# Refining a three-helix minibinder against an OmpH family protein

The target is an OmpH family outer membrane protein from Pseudomonadota; the sequence may represent one domain of it. Well-known members of this family are chaperones that help outer membrane proteins cross the periplasm. Every structure and every outcome described here is computed, and nothing has been measured in a laboratory.

Target sequence: MVSVNIKNILITTTLVLSCLSASAAAKASVAYVDMRTVIEGSKHFAQMQQDMQKTLGPKHQELLAAQKEMESEQETLTKQKAVMASATFKKKQDALSAKQTKLAERERAFQDEVMKMQDASMKKLYSAVKDAAKEIATQKGFDVVLQGEPLYIANNGDITSQVKSLVEKKKI

Starting binder sequence: MSSSESSRREYERFAREAQRLLLDKSASEEDLERVIEEAKRKGGDSFAAFFAVISVLFLKALLS

Modelled complex:
Amino acid sequence: MVSVNIKNILITTTLVLSCLSASAAAKASVAYVDMRTVIEGSKHFAQMQQDMQKTLGPKHQELLAAQKEMESEQETLTKQKAVMASATFKKKQDALSAKQTKLAERERAFQDEVMKMQDASMKKLYSAVKDAAKEIATQKGFDVVLQGEPLYIANNGDITSQVKSLVEKKKI
Amino acid sequence: MSSSESSRREYERFAREAQRLLLDKSASEEDLERVIEEAKRKGGDSFAAFFAVISVLFLKALLS
Repeated sequence: MVSVNIKNILITTTLVLSCLSASAAAKASVAYVDMRTVIEGSKHFAQMQQDMQKTLGPKHQELLAAQKEMESEQETLTKQKAVMASATFKKKQDALSAKQTKLAERERAFQDEVMKMQDASMKKLYSAVKDAAKEIATQKGFDVVLQGEPLYIANNGDITSQVKSLVEKKKI
Repeated sequence: MSSSESSRREYERFAREAQRLLLDKSASEEDLERVIEEAKRKGGDSFAAFFAVISVLFLKALLS
């Protein structure tokens, strides 16, 4: 009988102390991450840039070369206009204009490929940083993590280096 | 259209501008840096400005 009463007293005391601790912890703790420093300095970002260069670099150079060819063809045709029959000039200009239209379509397709790779890469990186920031904030008891540079943050509130280190360890 | 969807369209505009610079034979890394600075100026600390800046930095690999 006495031991049961002692257990009830201990349970009640623990609950009261827990409630008081919860009241004292009503303040929100805020952390900051410099997202650019984490992403720009990451090996994952560098690898994704290398993958883009490998995948799209040859197409990029091909399009730049095609642009130079079209400019050269237009310049030559323009210089030859004065010694060319009107009908012949028009036929050559129409053919060159058709080539220019086709090149523009290839350029748009390239831009769309680049956009897709950027979006896919940025989604992966952002998710990794967000997960790392959540892990560090949970371990250190922060309620909010901000990406915008504050006017002031205490040193223990800037978790940029810890998030960066954790992001490097993740498989993306 | 929500404000987050409008911000996403601003990000796409800066990314498209940088992609056009890739196809401009006279463009340089300095031109991409100007796009970055414009994105920062217009968007400040917004999420859209952050994505625009990082997306343009991502494209620098094709100019180097």

## The site and the starting design

The binder is a 64-residue minibinder, and it lies against the target's helices. Part of the site is greasy, with target residues such as Met35, Ile39, Phe45, Met48, Met52, Phe110, Val114 and Met122. Charged target residues sit among them, including Arg36, Glu40, Glu71, Asp112 and Asp119. Target loop residues Gln147 and Glu149 lie at the edge.

In the starting design, binder helices 1 and 3 make most of the contacts. On helix 1, Leu23 packs among target Leu63, Glu107, Phe110 and Gln111, while Arg16 forms a salt bridge with target Asp112. On helix 3, Phe50, Ile54 and Phe58 cover much of the greasy surface. Each design below is compared with the running best, which at first is this starting design.

## Lys25Tyr

The edit replaces Lys25, in the loop after binder helix 1, with tyrosine. Predicted affinity rises, and the design becomes the running best. The old lysine packs on target Glu71 and forms a salt bridge with it. The tyrosine gives up that salt bridge but keeps a hydrogen bond to Glu71, and it also packs on target Leu64, Gln67 and Lys68. The likely reason is that a large aromatic side chain with a polar hydroxyl suits this mixed patch better than a charge alone. Elsewhere, binder Leu62 gains contact with target Leu56, while Ala15 loses Met115 and Gln19 loses its hydrogen bond to Gln118.

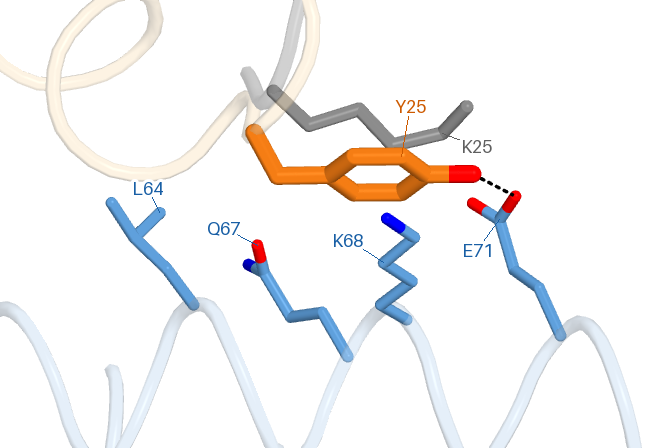
Lys25Tyr beside target Leu64, Gln67, Lys68 and Glu71, with the old side chain in gray, the new one in orange and the target's residues in blue. Each close-up shows one of several predicted models, with close polar atoms joined by dashes; some don't hold up in repeat predictions, and the text doesn't count them.

## Gln19Val/Ile54Arg

This design changes Gln19 on helix 1 and Ile54 on helix 3. Its predicted affinity is far lower, so the running best stays. Before the edits, Gln19 packs on target Gln111, and Ile54 packs on target Arg36, Ile39, Glu40 and Met122. Afterward the model offers no dependable placement, so there are no new contacts to read. Arginine probably fits poorly where isoleucine meets greasy residues and the like-charged Arg36, but the pair does not show how much Gln19Val contributes.

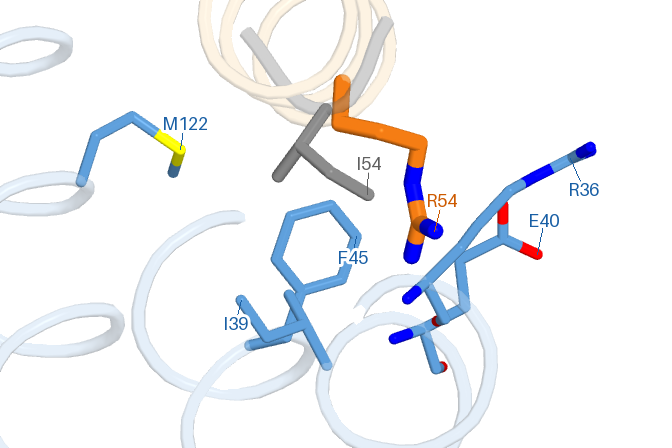
Ile54Arg, laid onto the earlier design's pose, beside target Arg36, Ile39, Glu40, Phe45 and Met122.

## Leu22Gln/Phe47Met

Here Leu22 on helix 1 becomes glutamine and Phe47 on helix 3 becomes methionine. Predicted affinity falls by a large margin, and the running best is unchanged. Leu22 reaches target His60 through a hydrogen bond from its backbone, and Phe47 packs on target Tyr126. With both edits in place, the predicted position of the binder is no longer reliable. Losing the aromatic ring opposite Tyr126 may hurt, though these few contacts do not explain so large a drop, and the two edits cannot be separated.

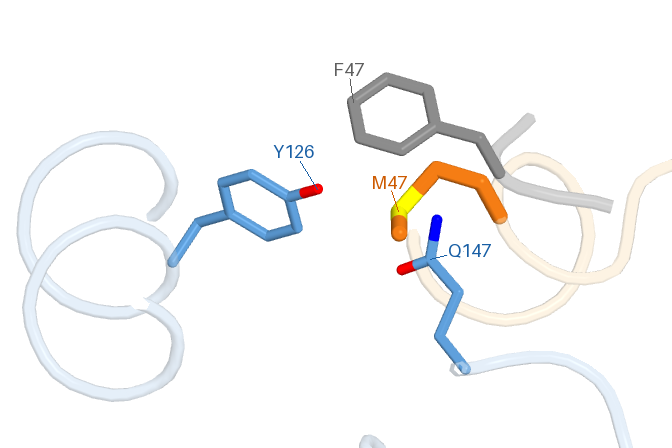
Phe47Met beside target Tyr126 and Gln147.

## Leu23Tyr/Phe58Val

Leu23 on helix 1 becomes tyrosine, and Phe58 on helix 3 becomes valine. The design is predicted to bind far more weakly than the running best, which is kept. Leu23 packs on target Glu107, Phe110 and Gln111, and its backbone hydrogen-bonds to Gln67. Phe58 covers more ground, touching target Phe45, Met48, Gln49, Met52, Gln118, Ser121 and Met122, with a backbone hydrogen bond to Gln49. The edited binder has no trustworthy pose. Valine is probably too small to cover what Phe58 covers, but the bulkier, more polar tyrosine could be equally to blame.

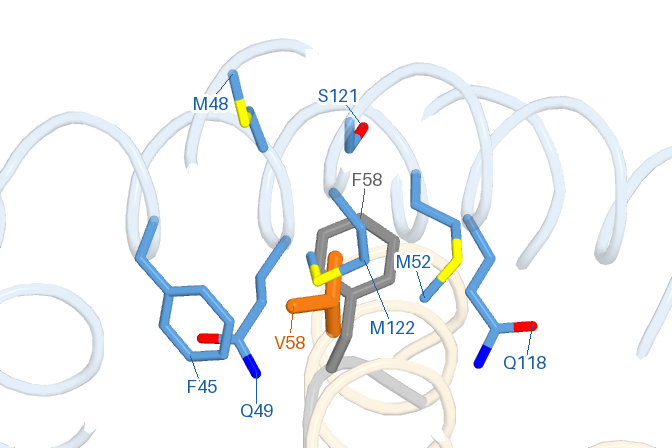
Phe58Val, laid onto the earlier design's pose, beside target Phe45, Met48, Gln49, Met52, Gln118, Ser121 and Met122.

## Leu22Tyr/Phe47Met

This design pairs Phe47Met with a different change at Leu22, now to tyrosine. Predicted affinity is again far lower, and the running best stands. The contacts at stake are the same: the Leu22 backbone hydrogen bond to target His60 and the packing of Phe47 on target Tyr126. Once more the model cannot place the binder with confidence. The shared edit makes the loss of the Phe47 ring a reasonable suspect, but Phe47Met is never tested alone, so this remains an inference.

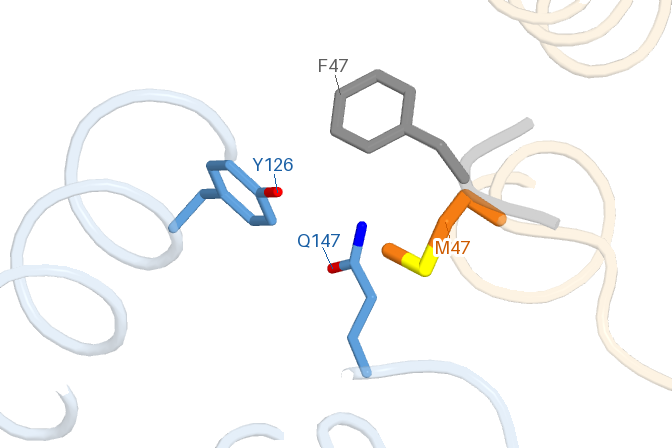
Phe47Met beside target Tyr126 and Gln147, in the design that also carries Leu22Tyr.

## Asp45His/Ser46Leu

Both edits fall in the loop just before helix 3. Predicted affinity drops sharply, and the running best does not change. Asp45 packs on target Gly148, while Ser46 makes only marginal contact with target Gln147. The edited loop leaves the binder without a well-defined predicted position. Such modest contacts do not account for the size of the fall, and the pair does not reveal which edit matters more.

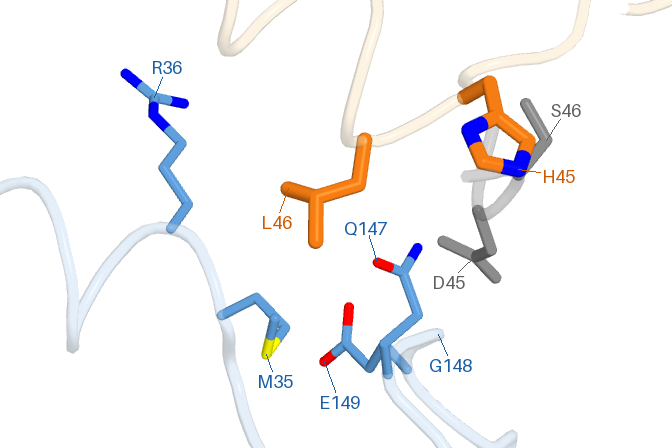
Asp45His and Ser46Leu, laid onto the earlier design's pose, near target Met35, Arg36, Gln147, Gly148 and Glu149.

## Tyr11Arg/Leu62Val

Tyr11 on helix 1 becomes arginine, and Leu62 near the end of helix 3 becomes valine. This design has a far lower predicted affinity, so it is set aside. Tyr11 makes only light contact with target Asp119. Leu62 does more, packing on target Met52, Gln53 and Leu56 while its backbone hydrogen-bonds to His60. No dependable pose remains after the edits. Arginine has the right charge for Asp119, so the smaller valine, which can fill less of the space Leu62 occupies, may be the larger problem, though the pair cannot settle it.

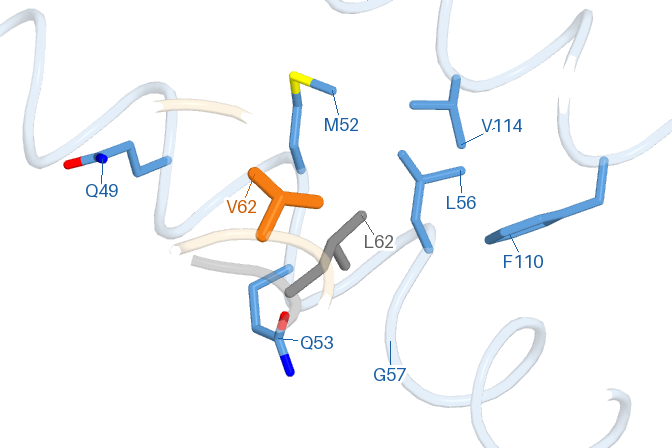
Leu62Val beside target Gln49, Met52, Gln53, Leu56, Gly57, Phe110 and Val114.

## Asp45Arg/Leu62Thr

Asp45 in the loop becomes arginine, and Leu62 becomes threonine. Predicted affinity falls a long way, leaving the running best in place. Asp45 starts out packed on target Gly148, and Leu62 on target Met52, Gln53 and Leu56, with its backbone hydrogen bond to His60. The model loses its confident placement here too. Threonine is smaller and more polar than leucine, which probably suits Met52 and Leu56 poorly, but the charge reversal at position 45 is a second possible cause.

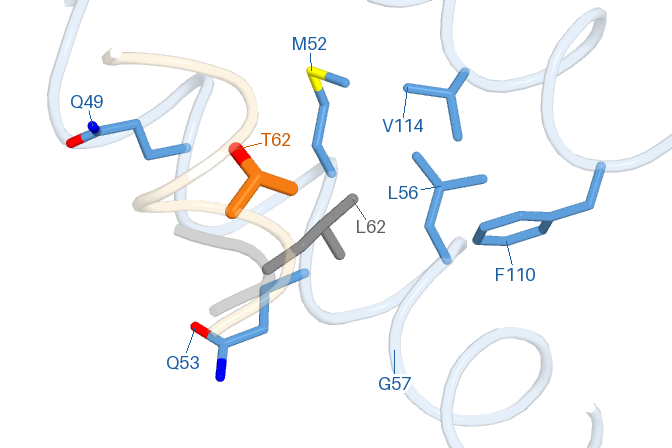
Leu62Thr beside target Gln49, Met52, Gln53, Leu56, Gly57, Phe110 and Val114.

## Leu23Gln

This design carries a single edit, leucine to glutamine at position 23 of helix 1. Predicted affinity is far lower, and the running best holds. Leu23 packs on target Glu107, Phe110 and Gln111, and its backbone hydrogen-bonds to target Gln67. With glutamine there, the predicted pose is no longer reliable. Because nothing else changes, the loss belongs to this edit. The likely reason is that a polar side chain is a poor replacement for a greasy one beside Phe110.

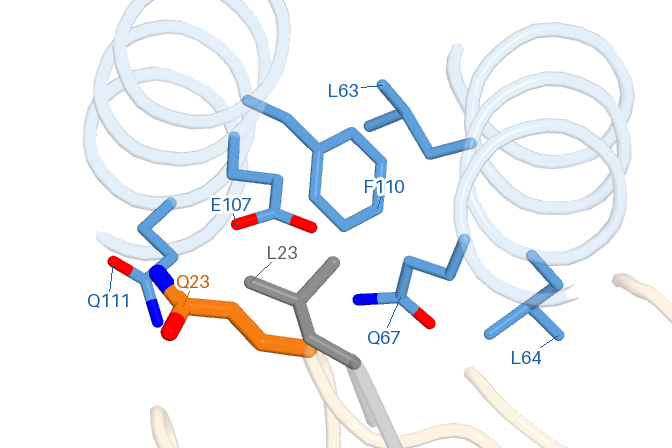
Leu23Gln, laid onto the earlier design's pose, beside target Leu63, Leu64, Gln67, Glu107, Phe110 and Gln111.

## Leu57Lys/Ala61Pro

Two helix 3 residues change, Leu57 to lysine and Ala61 to proline. Predicted affinity is higher, and this design becomes the running best. Leu57 packs on target Glu40, and its backbone hydrogen-bonds to Gln49. Lysine keeps both contacts and adds a salt bridge with Glu40. Ala61 packs on target Gln49; proline keeps that, also packs on Gln53 and gains a backbone hydrogen bond to it. Opposite charges at Lys57 and Glu40 plausibly help, but the two edits share the credit. Binder Leu22 also gains contact with target Val114, while Ile54 loses Arg36.

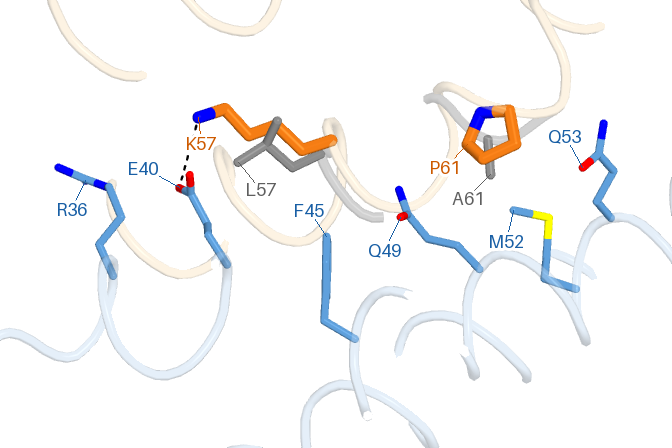
Leu57Lys and Ala61Pro beside target Arg36, Glu40, Phe45, Gln49, Met52 and Gln53.

## Leu22Val/Leu23Tyr

Neighboring residues on helix 1 change together, Leu22 to valine and Leu23 to tyrosine. The predicted affinity falls steeply, and the running best stays as it is. Leu22 now packs on target His60, Phe110 and Val114 besides its backbone hydrogen bond to His60, and Leu23 packs on target Glu107, Phe110 and Gln111. The edited helix has no confident placement. Both edits alter the size of side chains that meet Phe110, which may disturb the fit, but the pair does not separate them.

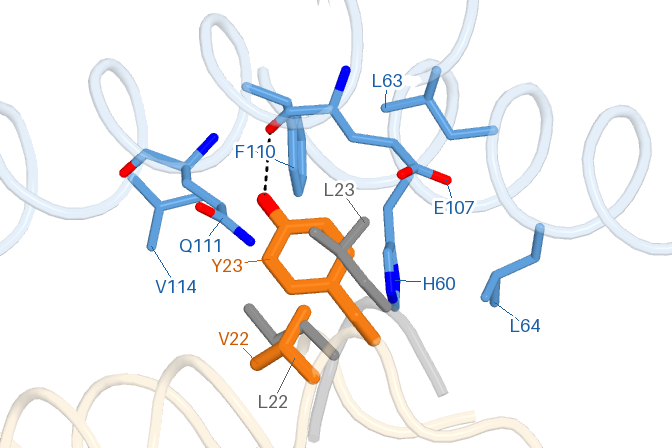
Leu22Val and Leu23Tyr beside target His60, Leu63, Leu64, Glu107, Phe110, Gln111 and Val114.

## Tyr11Glu/Tyr25Met

Tyr11 becomes glutamate, and Tyr25, introduced earlier, becomes methionine. Predicted affinity is much lower, so neither edit is carried forward. Tyr11 hydrogen-bonds to target Asp119. Tyr25 packs on target Leu64, Gln67 and Lys68 and hydrogen-bonds to Glu71. The model cannot settle on a pose for the edited binder. Glutamate would put a negative charge near Asp119, and methionine cannot replace the tyrosine's hydrogen bond, so either edit could plausibly do harm.

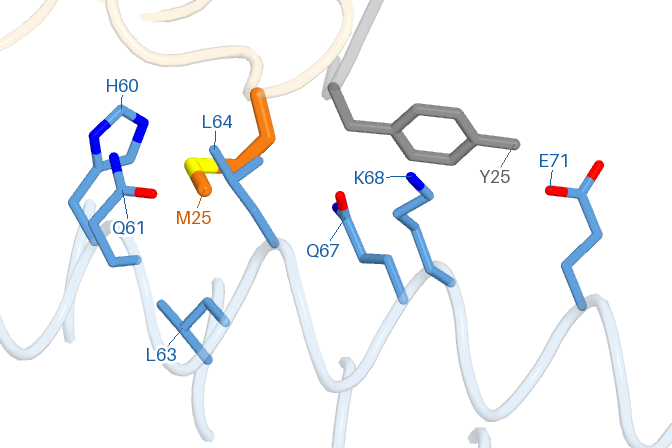
Tyr25Met, laid onto the earlier design's pose, beside target His60, Gln61, Leu63, Leu64, Gln67, Lys68 and Glu71.

## Leu59Phe/Pro61Val

On helix 3, Leu59 becomes phenylalanine and Pro61 becomes valine. Predicted affinity is lower, though without the collapse seen in many earlier designs, and the running best remains. Phe59 still packs on target Val114 and Gln118, as Leu59 does. Val61 still packs on target Gln49 and Gln53 but loses the backbone hydrogen bond to Gln53. Binder Gln19 gains a hydrogen bond to the backbone of Gln111, Ser55 exchanges a backbone hydrogen bond to Gln118 for a side-chain one, and Leu22 loses Val114. The lost contacts may contribute, but the mixed changes give no clear cause.

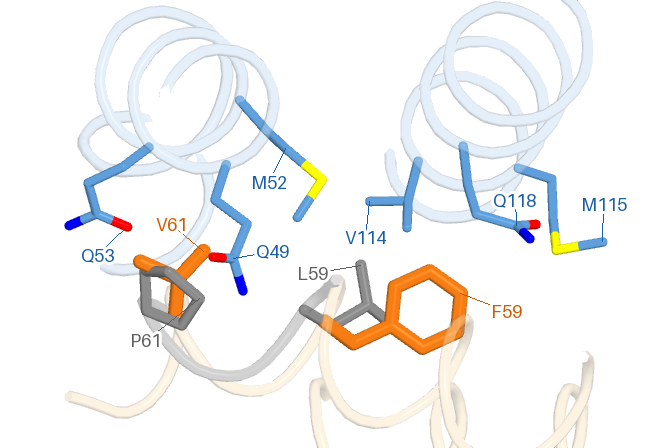
Leu59Phe and Pro61Val beside target Gln49, Met52, Gln53, Val114, Met115 and Gln118.

## Phe50Val

A single edit turns Phe50 on helix 3 into valine. Predicted affinity falls, and the running best is kept. Phe50 packs on target Met35, Arg36 and Ile39, whereas valine reaches only Arg36. The whole pose shifts: binder Phe47 moves onto target Met35, Ile39 and Met122 and leaves Gln147, while Tyr25 loses Gln67 and Ile54 loses Met122. Valine is probably too small to fill the place of the aromatic ring, and Phe47's new contacts do not make up for it in the prediction.

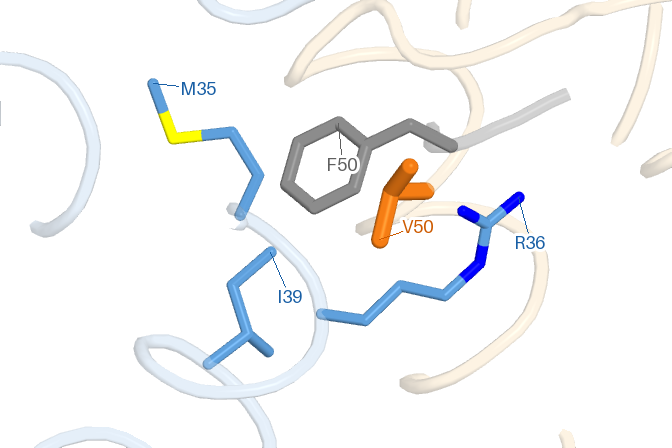
Phe50Val beside target Met35, Arg36 and Ile39.

## Phe47Trp/Leu63Asp

Phe47 becomes tryptophan, and the binder's own Leu63, near its tail, becomes aspartate. Predicted affinity is far lower, and the running best does not move. Phe47 packs on target Tyr126 and Gln147, while binder Leu63 only grazes target His60. No reliable pose survives the edits. Tryptophan keeps an aromatic ring but is larger, so size may matter at position 47; the new negative charge at position 63 is an alternative the pair cannot exclude.

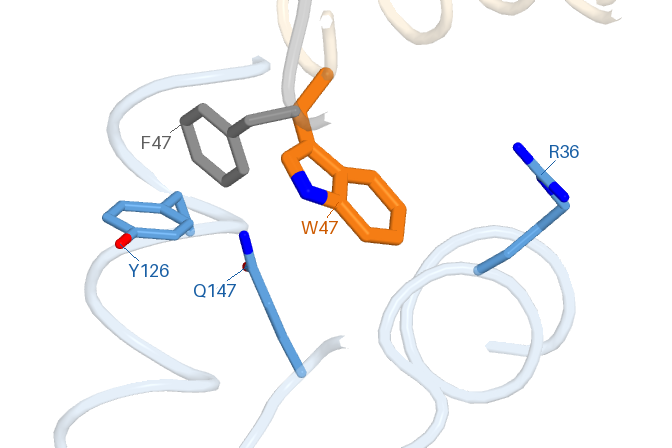
Phe47Trp, laid onto the earlier design's pose, beside target Arg36, Tyr126 and Gln147.

## Phe51Ala/Phe58Leu

Two helix 3 phenylalanines shrink, Phe51 to alanine and Phe58 to leucine. Predicted affinity rises by a large margin, and this design becomes the running best. Ala51 keeps target Met122 but loses Tyr126. Leu58 keeps target Phe45, Met48 and Met52 but gives up Gln49, Gln118, Ser121 and Met122. On helix 1, Arg8 gains a salt bridge with target Asp119, Glu12 packs on Met115, and Arg16 hydrogen-bonds to the backbone of Gln111. Meanwhile Tyr25 loses Leu64, and Leu62 loses Met52 and its backbone hydrogen bond to His60. The new pairing of opposite charges may help, but the contacts do not fully explain so large a gain, and the two edits share it.

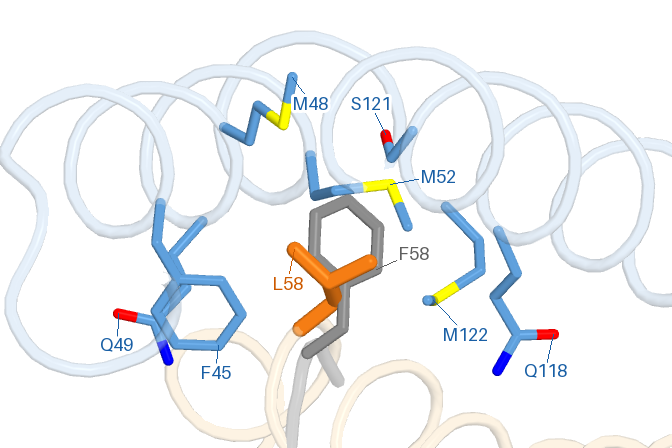
Phe58Leu beside target Phe45, Met48, Gln49, Met52, Gln118, Ser121 and Met122.

## The final design

The overall best is this last design, which carries Lys25Tyr, Leu57Lys, Ala61Pro, Phe51Ala and Phe58Leu. Its predicted affinity is far higher than that of the starting design, and its modelled interface is confident.

Final binder sequence: MSSSESSRREYERFAREAQRLLLDYSASEEDLERVIEEAKRKGGDSFAAFAAVISVKLLKPLLS

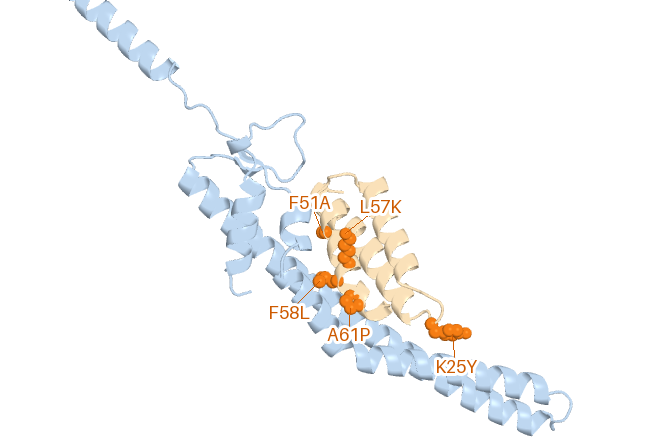
The whole final complex, with the target in pale blue, the binder in pale orange and the side chains that differ from the start as orange spheres.

## What this target wants from a binder

The predictions favor a greasy core with well-placed polar and charged contacts around it. The clearest lessons come from single edits. Position 23 wants leucine beside target Phe110: glutamine alone is strongly unfavorable, and tyrosine fails in both pairs that include it. Position 50 favors phenylalanine over valine against target Met35 and Ile39. Position 25 favors tyrosine over lysine near target Glu71; methionine fails there, but only alongside another edit.

Other positions need more caution. Phenylalanine remains the best choice seen at position 47, since methionine and tryptophan appear only in failing pairs. Leucine likewise remains at positions 22 and 62, where every replacement tried belongs to a losing pair. At position 58 leucine does well together with Ala51, while valine fails together with Tyr23, so a medium-sized greasy side chain looks like a sensible choice, not a proven one. Lys57 and Pro61 succeed as a pair, with lysine facing target Glu40.

What to avoid, as far as the predictions go, is a polar side chain at position 23 or a smaller one at position 50. An arginine at position 54, near target Arg36, is also a poor bet, as are changes to Asp45, though neither is tested alone. More contact is not always better: the largest predicted gain comes as two aromatic side chains shrink and helix 1 picks up new polar and charged contacts.